Scientist: The surface this nanobody covers, on an ArsC family protein from Cardiobacterium, takes in a helix, a neighboring strand and the loops around that strand.

The target sequence is: MKLYGIPTCDSVRKARRILDQRGAHYQYIDLRQNPPDDALLRDWFARFGSALVNKRSTTYREHKAAVLAAEAAGDDALIALLHKYPTLIKRPVISRDDDVWLGLNVPPLQSP

The starting binder is: EVQLVESGGGVVQPGGSLRLSCAASGFTSPPLNMYWYRQAAGIERELIASIAGNGRTTYVDSVKGRFTISRDNSENTMYLQMNSLRAEDTGLYYCTAIEAYYGRTGVGSRRYWGQGTLVTVSS

The predicted pose of the binder on its target:
């Protein structure tokens, strides 16, 4: 199981606390230090579309015009923007086998 | 039970054509997005083409202009028309589909895989 996030994000801290308290085995991946490659990011975008974009982030507020322009220009432009600013990606992202989840209210973080 | 079944693979000479089919069943509604992946010997599976529920298609550069992805009117069967085939197109071709779910359990998705159909391009 992999958990993707930013270490200073409250949602990511909560997710890690839940998994650590449960004794769950997972790989933590920092989205800034180890940003998703193009294949992985396109897989996430195929799963979630625009819901992948964190519209509550400081990064979104700073780059809102660029995000809106990329949304109008099409999927490739938006994916390119997510490569440039990984902190636009909603977190945590959790993957296990063929499943991927987005956010805190998700099965891997609920009772086993 | 969700199932994806590929068909249409075979042996073909360079420059030839094949048409692959993928039949989807067991989904609550037709999957919104369907995909073709390809795996050559010794290489990880690679996405080569996609079709969204609204009919939008995408292709990797190596197949653009040669391959065409489409869906039937029921949206339960997807096709890959492969023209101008090359030796490098040889591999195991997989159909995949994503079932996304929203609700009380949050936002999640599962990718389903078919068994694959073999395409061999040889002279």
């Amino acid at each position: 199981m992999k958990l993707y996030g930013i270490p200073t994000c409250d949602s990511v801290r909560k997710a890690r606390r839940i998994l650590d308290q449960r004794g769950a085995h997972y790989q933590y991946i920092d989205l800034r230090q180890n940003p998703p490659d193009d294949a992985l990011l396109r897989d996430w975008f195929a799963r979630f579309g625009s819901a992948l974009v964190n519209k509550r982030s400081t990064t979104y507020r700073e780059h809102k015009a660029a995000v809106l322009a990329a949304e109008a220009a099409g999927d490739d432009a938006l994916i390119a923007l997510l490569h440039k600013y990984p902190t636009l990606i909603k977190r945590p992202v959790i993957s296990r086998d063929d499943d991927v989840w987005l956010g805190l209210n998700v099965p891997p973080l609920q009772s086993p | 039970e969700v199932q994806l079944v590929e068909s249409g693979g075979g042996v073909v000479q360079p420059g030839g054509s094949l048409r692959l089919s993928c039949a989807a069943s067991g989904f609550t509604s037709p999957p919104l997005n369907m995909y073709w992946y390809r795996q050559a010997a010794g290489i990880e599976r690679e996405l080569i083409a996609s079709i969204a529920g609204n009919g939008r298609t995408t292709y990797v550069d190596s197949v653009k202009g040669r391959f065409t992805i489409s869906r039937d009117n029921s949206e339960n069967t997807m096709y890959l028309q492969m023209n101008s085939l090359r030796a490098e197109d040889t591999g195991l071709y997989y159909c995949t589909a994503i079932e996304a779910y929203y609700g009380r359990t949050g936002v999640g998705s599962r990718r389903y895989w078919g068994q694959g159909t073999l395409v061999t391009v040889s002279s």

Numbering runs sequentially along each chain, without an antibody scheme. How do the two meet?

Colleague: The structures are computed, and the changes in binding are a model's assessment of them, with nothing measured. The binder's CDR3 loop pairs backbone to backbone with the target from Asp98 to Leu102, while its side chains reach the target helix at Asp43, Ala46, Arg47 and Phe48.

Scientist: What does the CDR3 replacement R110Q do?

Colleague: Predicted binding is weaker. Binder Arg110 lies against target Asp99 and forms a salt bridge with it. The variant has no reliable predicted structure, but neutral glutamine cannot supply that charge pairing, which may explain the loss.

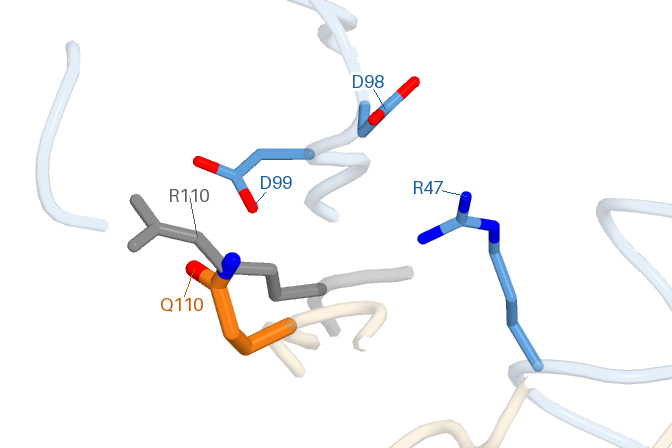
R110Q is shown near target Arg47, Asp98 and Asp99, with the old side chain gray, the new one orange and target residues blue. Each close-up shows one of several predicted models, with close polar atoms joined by dashes; a bond that most other predictions lack is treated as absent in the text.

Scientist: And I98Y, earlier in CDR3?

Colleague: Predicted binding is essentially unchanged. Tyrosine keeps isoleucine's packing against target Ala46 and Arg47 and adds a hydrogen bond to target Asp43. Binder Tyr35 also gains a hydrogen bond to the target's Ala46 backbone, and binder Arg111 a salt bridge to target Asp98. These additions bring no evident benefit, so isoleucine stays.

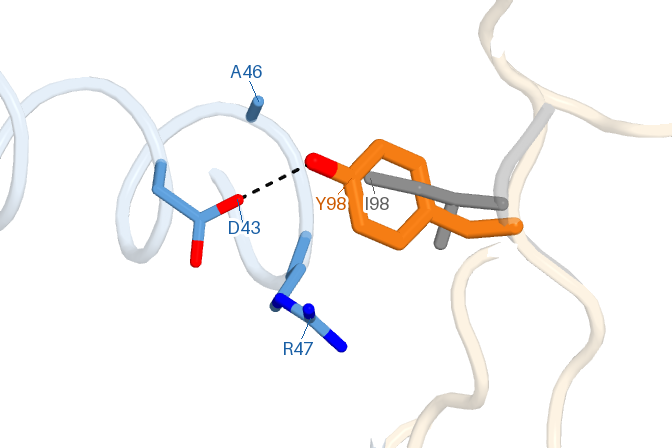
I98Y is shown with target Asp43, Ala46 and Arg47.

Scientist: How does S109V fare?

Colleague: It is predicted to destabilize the complex. Binder Ser109, in CDR3, touches and hydrogen-bonds to target Arg47, while both its backbone and its hydroxyl bond to the backbone of target Val100. Valine's placement is uncertain, but its branched side chain may be too wide between helix and strand.

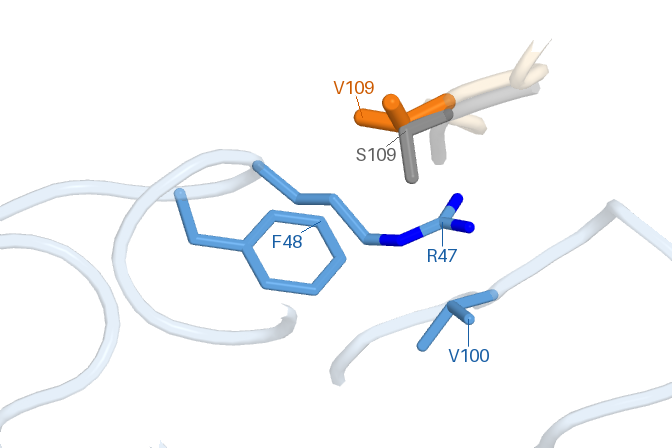
S109V is overlaid on the earlier pose beside target Arg47, Phe48 and Val100.

Scientist: What about I98Q?

Colleague: The predicted effect is negative, and the new contacts are unresolved. Isoleucine and tyrosine both offer a substantial nonpolar surface to target Ala46 and Arg47, which flexible, polar glutamine probably provides less well.

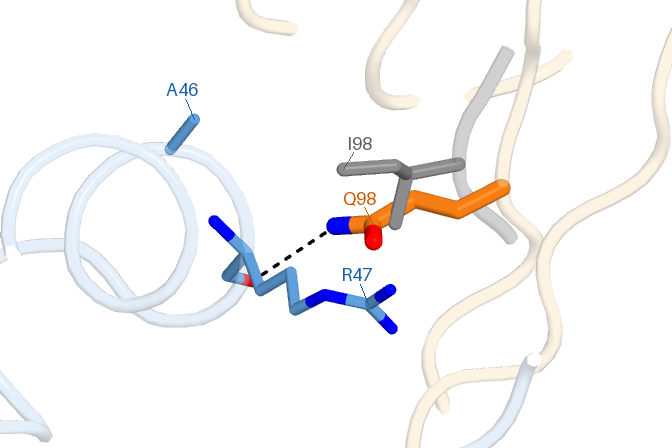
I98Q appears beside target Ala46 and Arg47.

Scientist: What happens with G106K+G108D+S109H?

Colleague: Predicted binding is reduced. In CDR3, Gly106 grazes target Asn105 and Val106, and Gly108 grazes target Phe48, Val100 and Trp101. Larger side chains here and at binder position 109 could crowd the strand pairing, but there is no dependable structure, and no single replacement can be blamed.

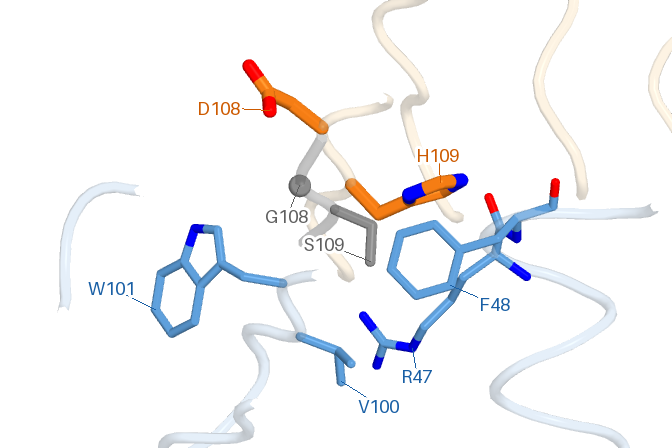
G108D+S109H is overlaid on the earlier pose with target Arg47, Phe48, Val100 and Trp101.

Scientist: And S109F alone?

Colleague: It too gives weaker predicted binding. The ring cannot be placed with confidence. Phenylalanine is much bulkier than serine, so the result fits the idea of limited room beside target Arg47 and Val100.

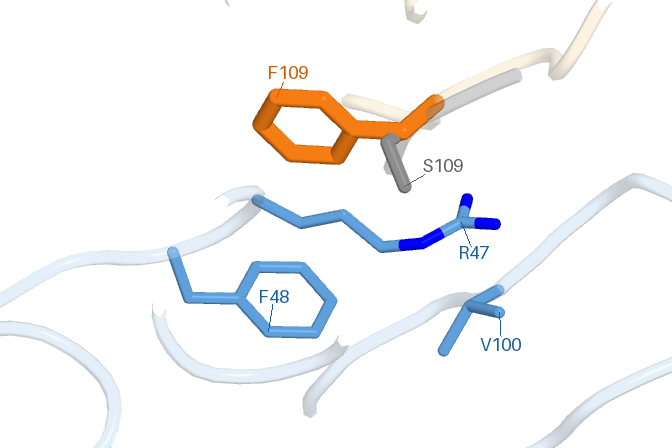
S109F is drawn with target Arg47, Phe48 and Val100.

Scientist: What comes of G108A+S109T+R110Q?

Colleague: The combination is predicted to destabilize the complex, and its geometry is unclear. It includes R110Q, already unfavorable alone, which removes the charge facing target Asp99. Threonine keeps a hydroxyl but branches like valine, and alanine adds a methyl near the target strand. Their separate effects are unknown.

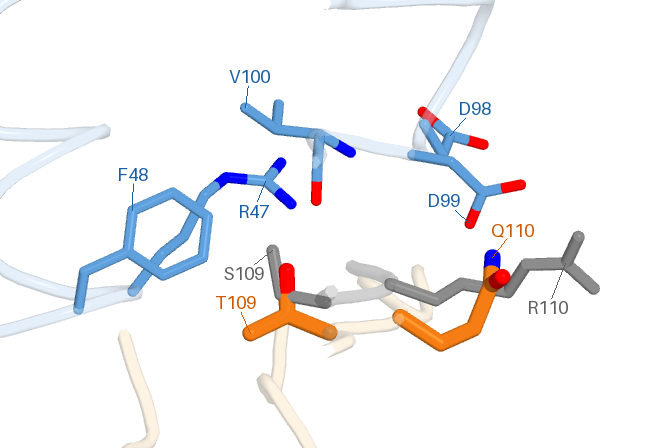
S109T+R110Q is overlaid on the earlier pose with target Arg47, Phe48, Asp98, Asp99 and Val100.

Scientist: How about Y101L+R104N+S109Y?

Colleague: The predicted effect is negative. In the starting CDR3, Tyr101 rests against target Trp101 and hydrogen-bonds to it, while Arg104 only brushes target Asn105. No trustworthy arrangement emerges for the variant. Leucine cannot make that hydrogen bond, and tyrosine may be oversized at binder position 109, so either could contribute.

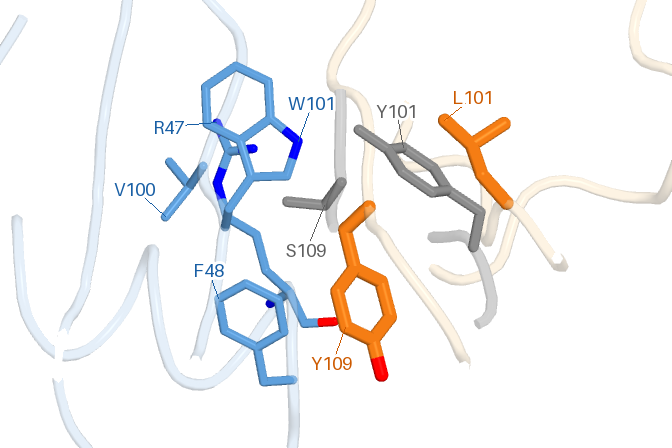
Y101L+S109Y is overlaid on the earlier pose with target Arg47, Phe48, Val100 and Trp101.

Scientist: What does R111K do?

Colleague: Predicted binding stays about the same. Like arginine at this CDR3 position, lysine forms a salt bridge with target Asp43, pairs with the backbone of target Asp98 and sits near the like charge of target Arg47. It also packs against that arginine. Elsewhere, binder Tyr35 gains a hydrogen bond to target Ala46 and binder Lys64 a salt bridge to target Asp76, while binder Tyr101 loses its packing on target Trp101. The starting design remains the running best.

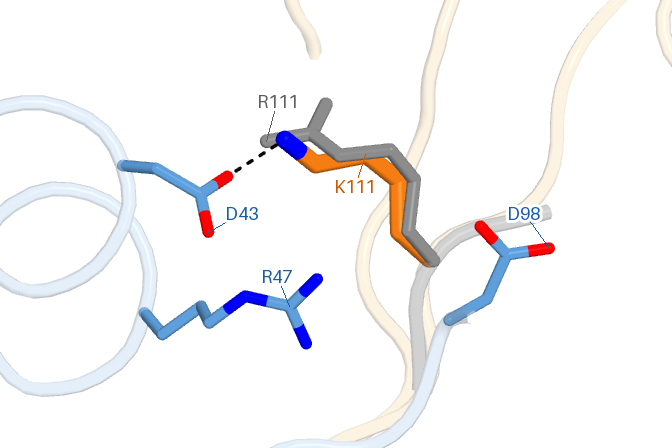
R111K is shown with target Asp43, Arg47 and Asp98.

Scientist: And R56S+Y101S+R111E?

Colleague: Predicted binding is weaker, with no settled structure to inspect. Binder Arg56, in CDR2, has only a glancing contact with target Asp75. Glutamate might be repelled by target Asp43, and serine lacks the ring that meets target Trp101, though these costs cannot be separated.

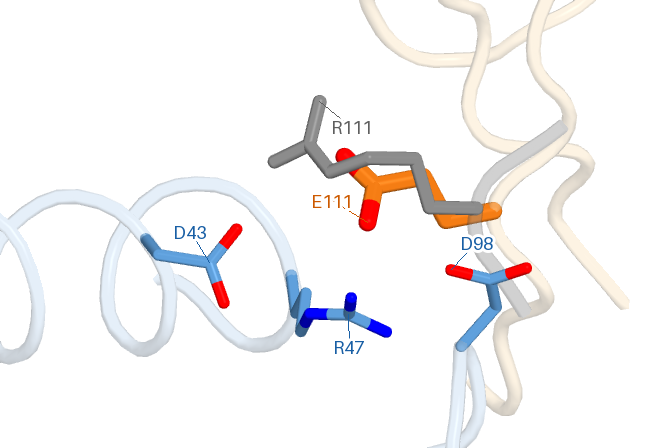
R111E is overlaid on the earlier pose near target Asp43, Arg47 and Asp98.

Scientist: What about S109A?

Colleague: Predicted binding is improved, and this variant becomes the running best. Alanine gives up the hydroxyl's hydrogen bonds, yet still packs against target Arg47, and its backbone bonds to both target Arg47 and Val100. Small size apparently matters more than the hydroxyl, perhaps because burying a polar group costs more than its bonds repay.

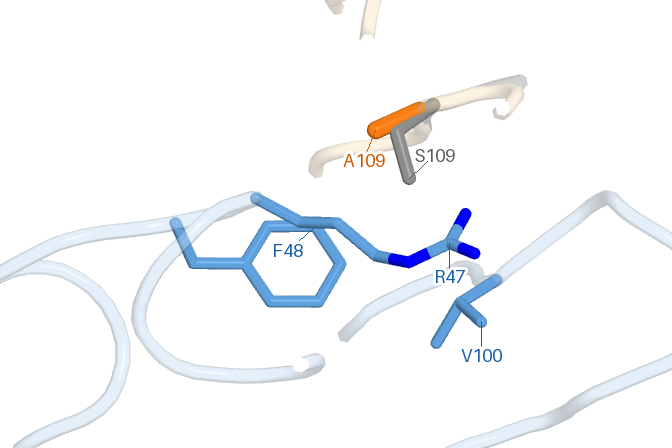
S109A appears with target Arg47, Phe48 and Val100.

Scientist: On that background, how does R111H fare?

Colleague: It is predicted to destabilize the complex greatly. Its contacts cannot be assigned, but histidine is shorter than arginine and mostly uncharged at neutral pH, so it probably cannot maintain the salt bridge to target Asp43.

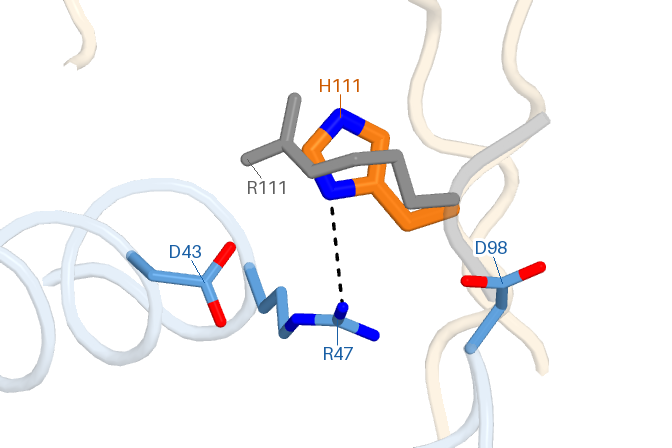
R111H is drawn beside target Asp43, Arg47 and Asp98.

Scientist: What happens with A100T+T105G+V107I, all in CDR3?

Colleague: The predicted effect is positive, and all three are carried forward. Binder Ala100 only skims target Arg47, whereas threonine hydrogen-bonds to its backbone. Binder Thr105 lightly touches target Asn105, and glycine extends that light contact along target Leu102 to Asn105. Binder Ile107 keeps valine's packing on target Phe48 and backbone pairing with target Leu102, and now packs against that leucine too. The backbone of binder Arg104 also gains a hydrogen bond to target Asn105. A closer fit is plausible, but the credit belongs to the set.

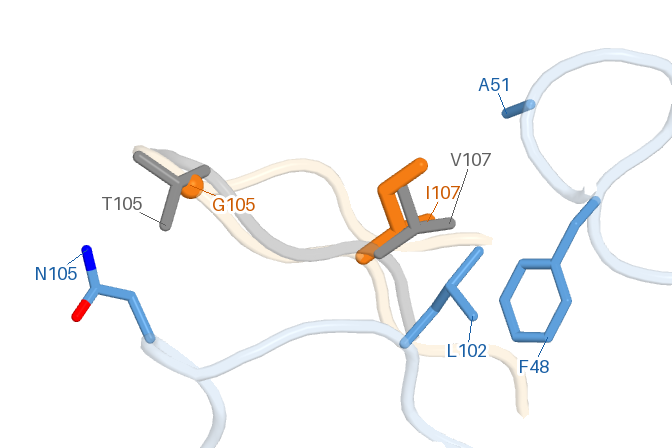
T105G+V107I is shown with target Phe48, Ala51, Leu102 and Asn105.

Scientist: And R111L?

Colleague: Predicted binding is much weaker. Leucine keeps the backbone bond to target Asp98 and lies against target Arg47, but the salt bridge to target Asp43 disappears. Binder Thr100 also loses its hydrogen bond, and binder Arg110 its packing on target Asp98, although binder Tyr101 gains packing on target Trp101. Together with the lysine and histidine results, this suggests that position 111 needs a positive charge.

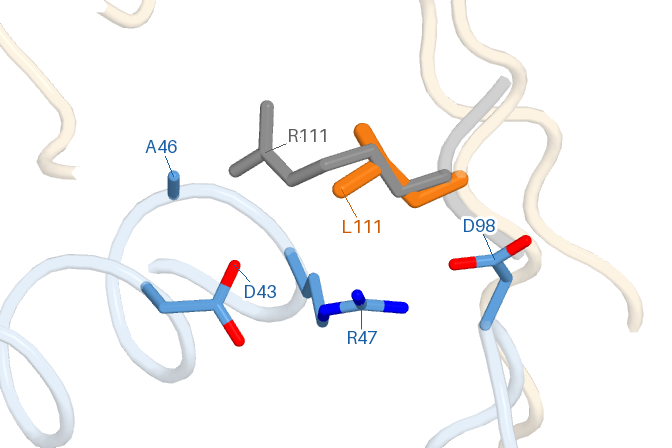
R111L appears with target Asp43, Ala46, Arg47 and Asp98.

Scientist: What does I107L do?

Colleague: The predicted effect is roughly neutral, so isoleucine stays. Both isomers nestle against target Phe48 and Leu102 and pair with the latter's backbone. This hydrophobic patch seems to accept either shape.

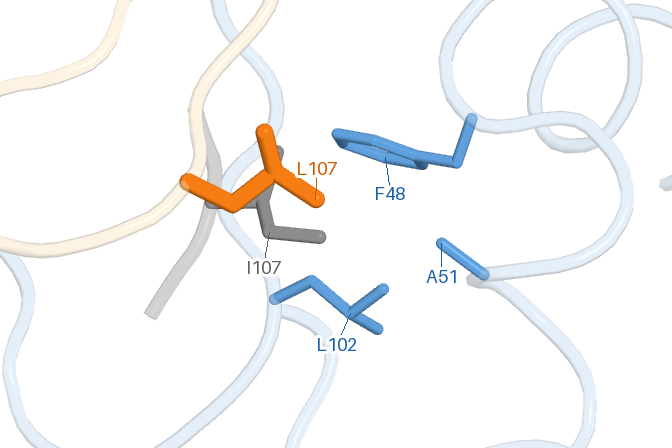
I107L is drawn with target Phe48, Ala51 and Leu102.

Scientist: How about R56G+R110K+R111K?

Colleague: Predicted binding is reduced. Binder position 56 has no persistent contact before or after, and the lysines preserve the salt bridges to target Asp99 and Asp43. Binder Lys110 lacks arginine's packing on target Asp98, while binder Lys111 adds packing on target Arg47. These small differences do not clearly explain the loss.

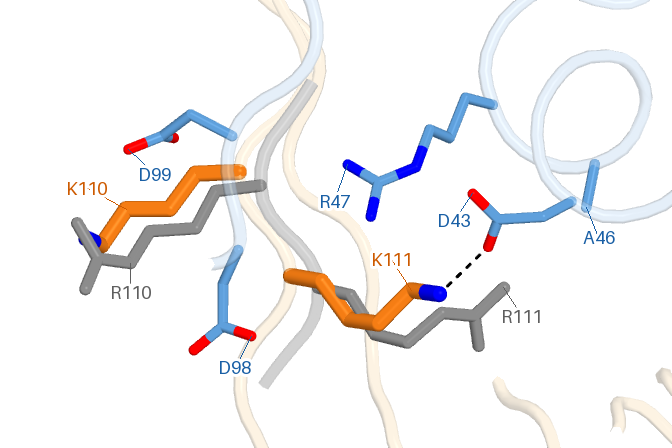
R110K+R111K is shown with target Asp43, Ala46, Arg47, Asp98 and Asp99.

Scientist: What comes of A109V?

Colleague: The predicted effect is strongly negative. In the running best, Ala109 is tucked against target Arg47 and Phe48 while pairing with the backbone of target Val100. Valine again has no reliable placement, and its extra methyl groups may push those backbones apart.

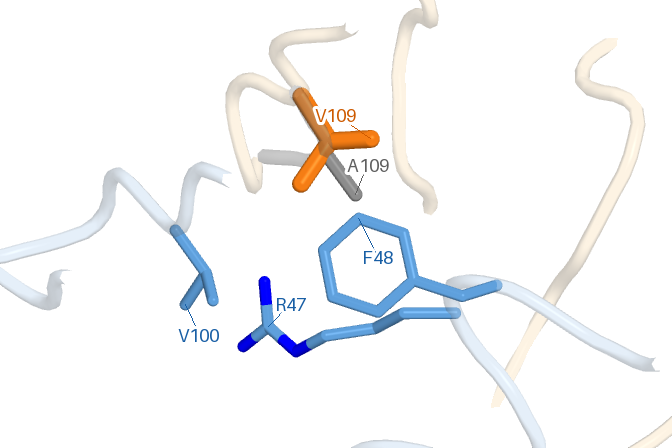
A109V appears beside target Arg47, Phe48 and Val100.

Scientist: And I107F+A109T+R110K?

Colleague: Predicted binding is sharply reduced, and the arrangement is uncertain. Threonine may crowd binder position 109, as valine seems to. However, phenylalanine also brings more bulk toward target Phe48 and Leu102, and lysine changes the group facing target Asp99, so the cause is not isolated.

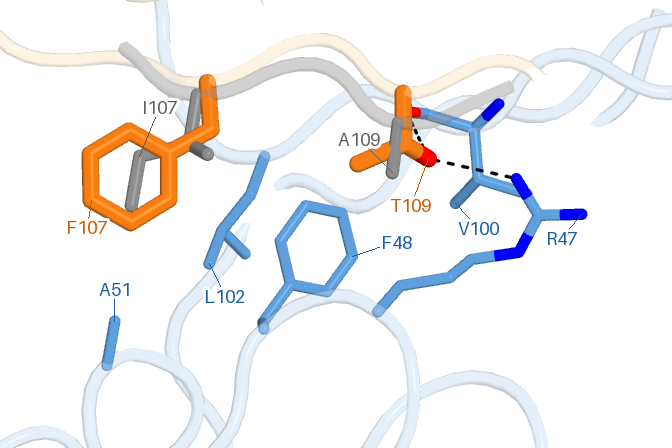
I107F+A109T is drawn with target Arg47, Phe48, Ala51, Val100 and Leu102.

Scientist: What does G103L do?

Colleague: It is predicted to stabilize the complex and joins the running best. Binder Gly103, in CDR3, makes no lasting contact, whereas leucine reaches Val106 in the target loop beyond the strand. Covering that nonpolar side chain is a likely source of the gain.

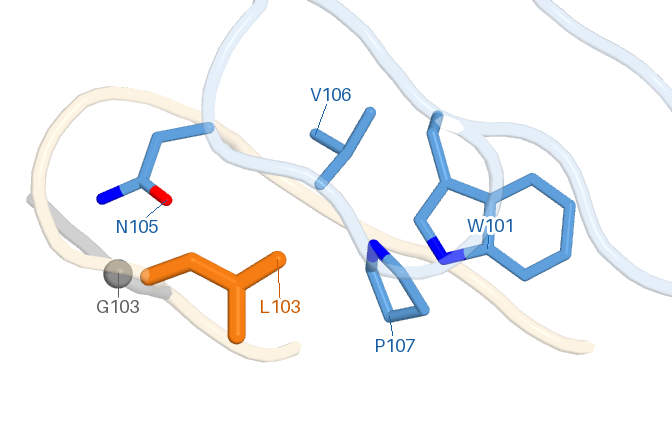
G103L is shown with target Trp101, Asn105, Val106 and Pro107.

Scientist: Which design is best overall?

Colleague: The one carrying A100T+G103L+T105G+V107I+S109A. Its predicted binding is much stronger than the starting design's, and its interface is modelled with moderate confidence.

Its sequence is: EVQLVESGGGVVQPGGSLRLSCAASGFTSPPLNMYWYRQAAGIERELIASIAGNGRTTYVDSVKGRFTISRDNSENTMYLQMNSLRAEDTGLYYCTAIETYYLRGGIGARRYWGQGTLVTVSS

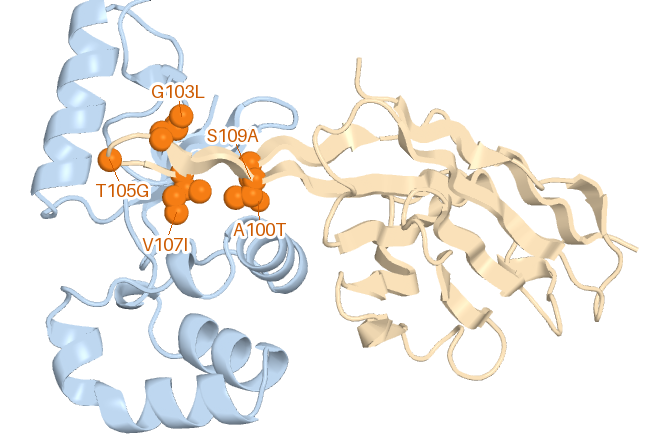
The whole final complex is shown with the target pale blue, the binder pale orange and side chains that differ from the start as orange spheres.

Scientist: So what does this target want from a binder?

Colleague: The predictions favor a CDR3 whose positions 107, 109 and 111 pair with the backbone of target Leu102, Val100 and Asp98. Binder position 109 does best small, with alanine ahead of serine. Isoleucine or leucine at 107 suits target Phe48 and Leu102, and leucine at 103 suits target Val106. Positive side chains at binder positions 110 and 111 meet target Asp99 and Asp43. Arginine is the safer choice, although lysine is tolerated as a single replacement at 111.

Around that core, binder Ile98 and Tyr35 cover the target helix, and binder Arg56 forms a salt bridge with target Asp75. Binder Thr100, Tyr101 and Trp113 hydrogen-bond to target Arg47, Trp101 and Asp98, respectively. The predictions argue against branched or bulky side chains at binder position 109, glutamine at 98, and loss of the positive charge at 110 or 111.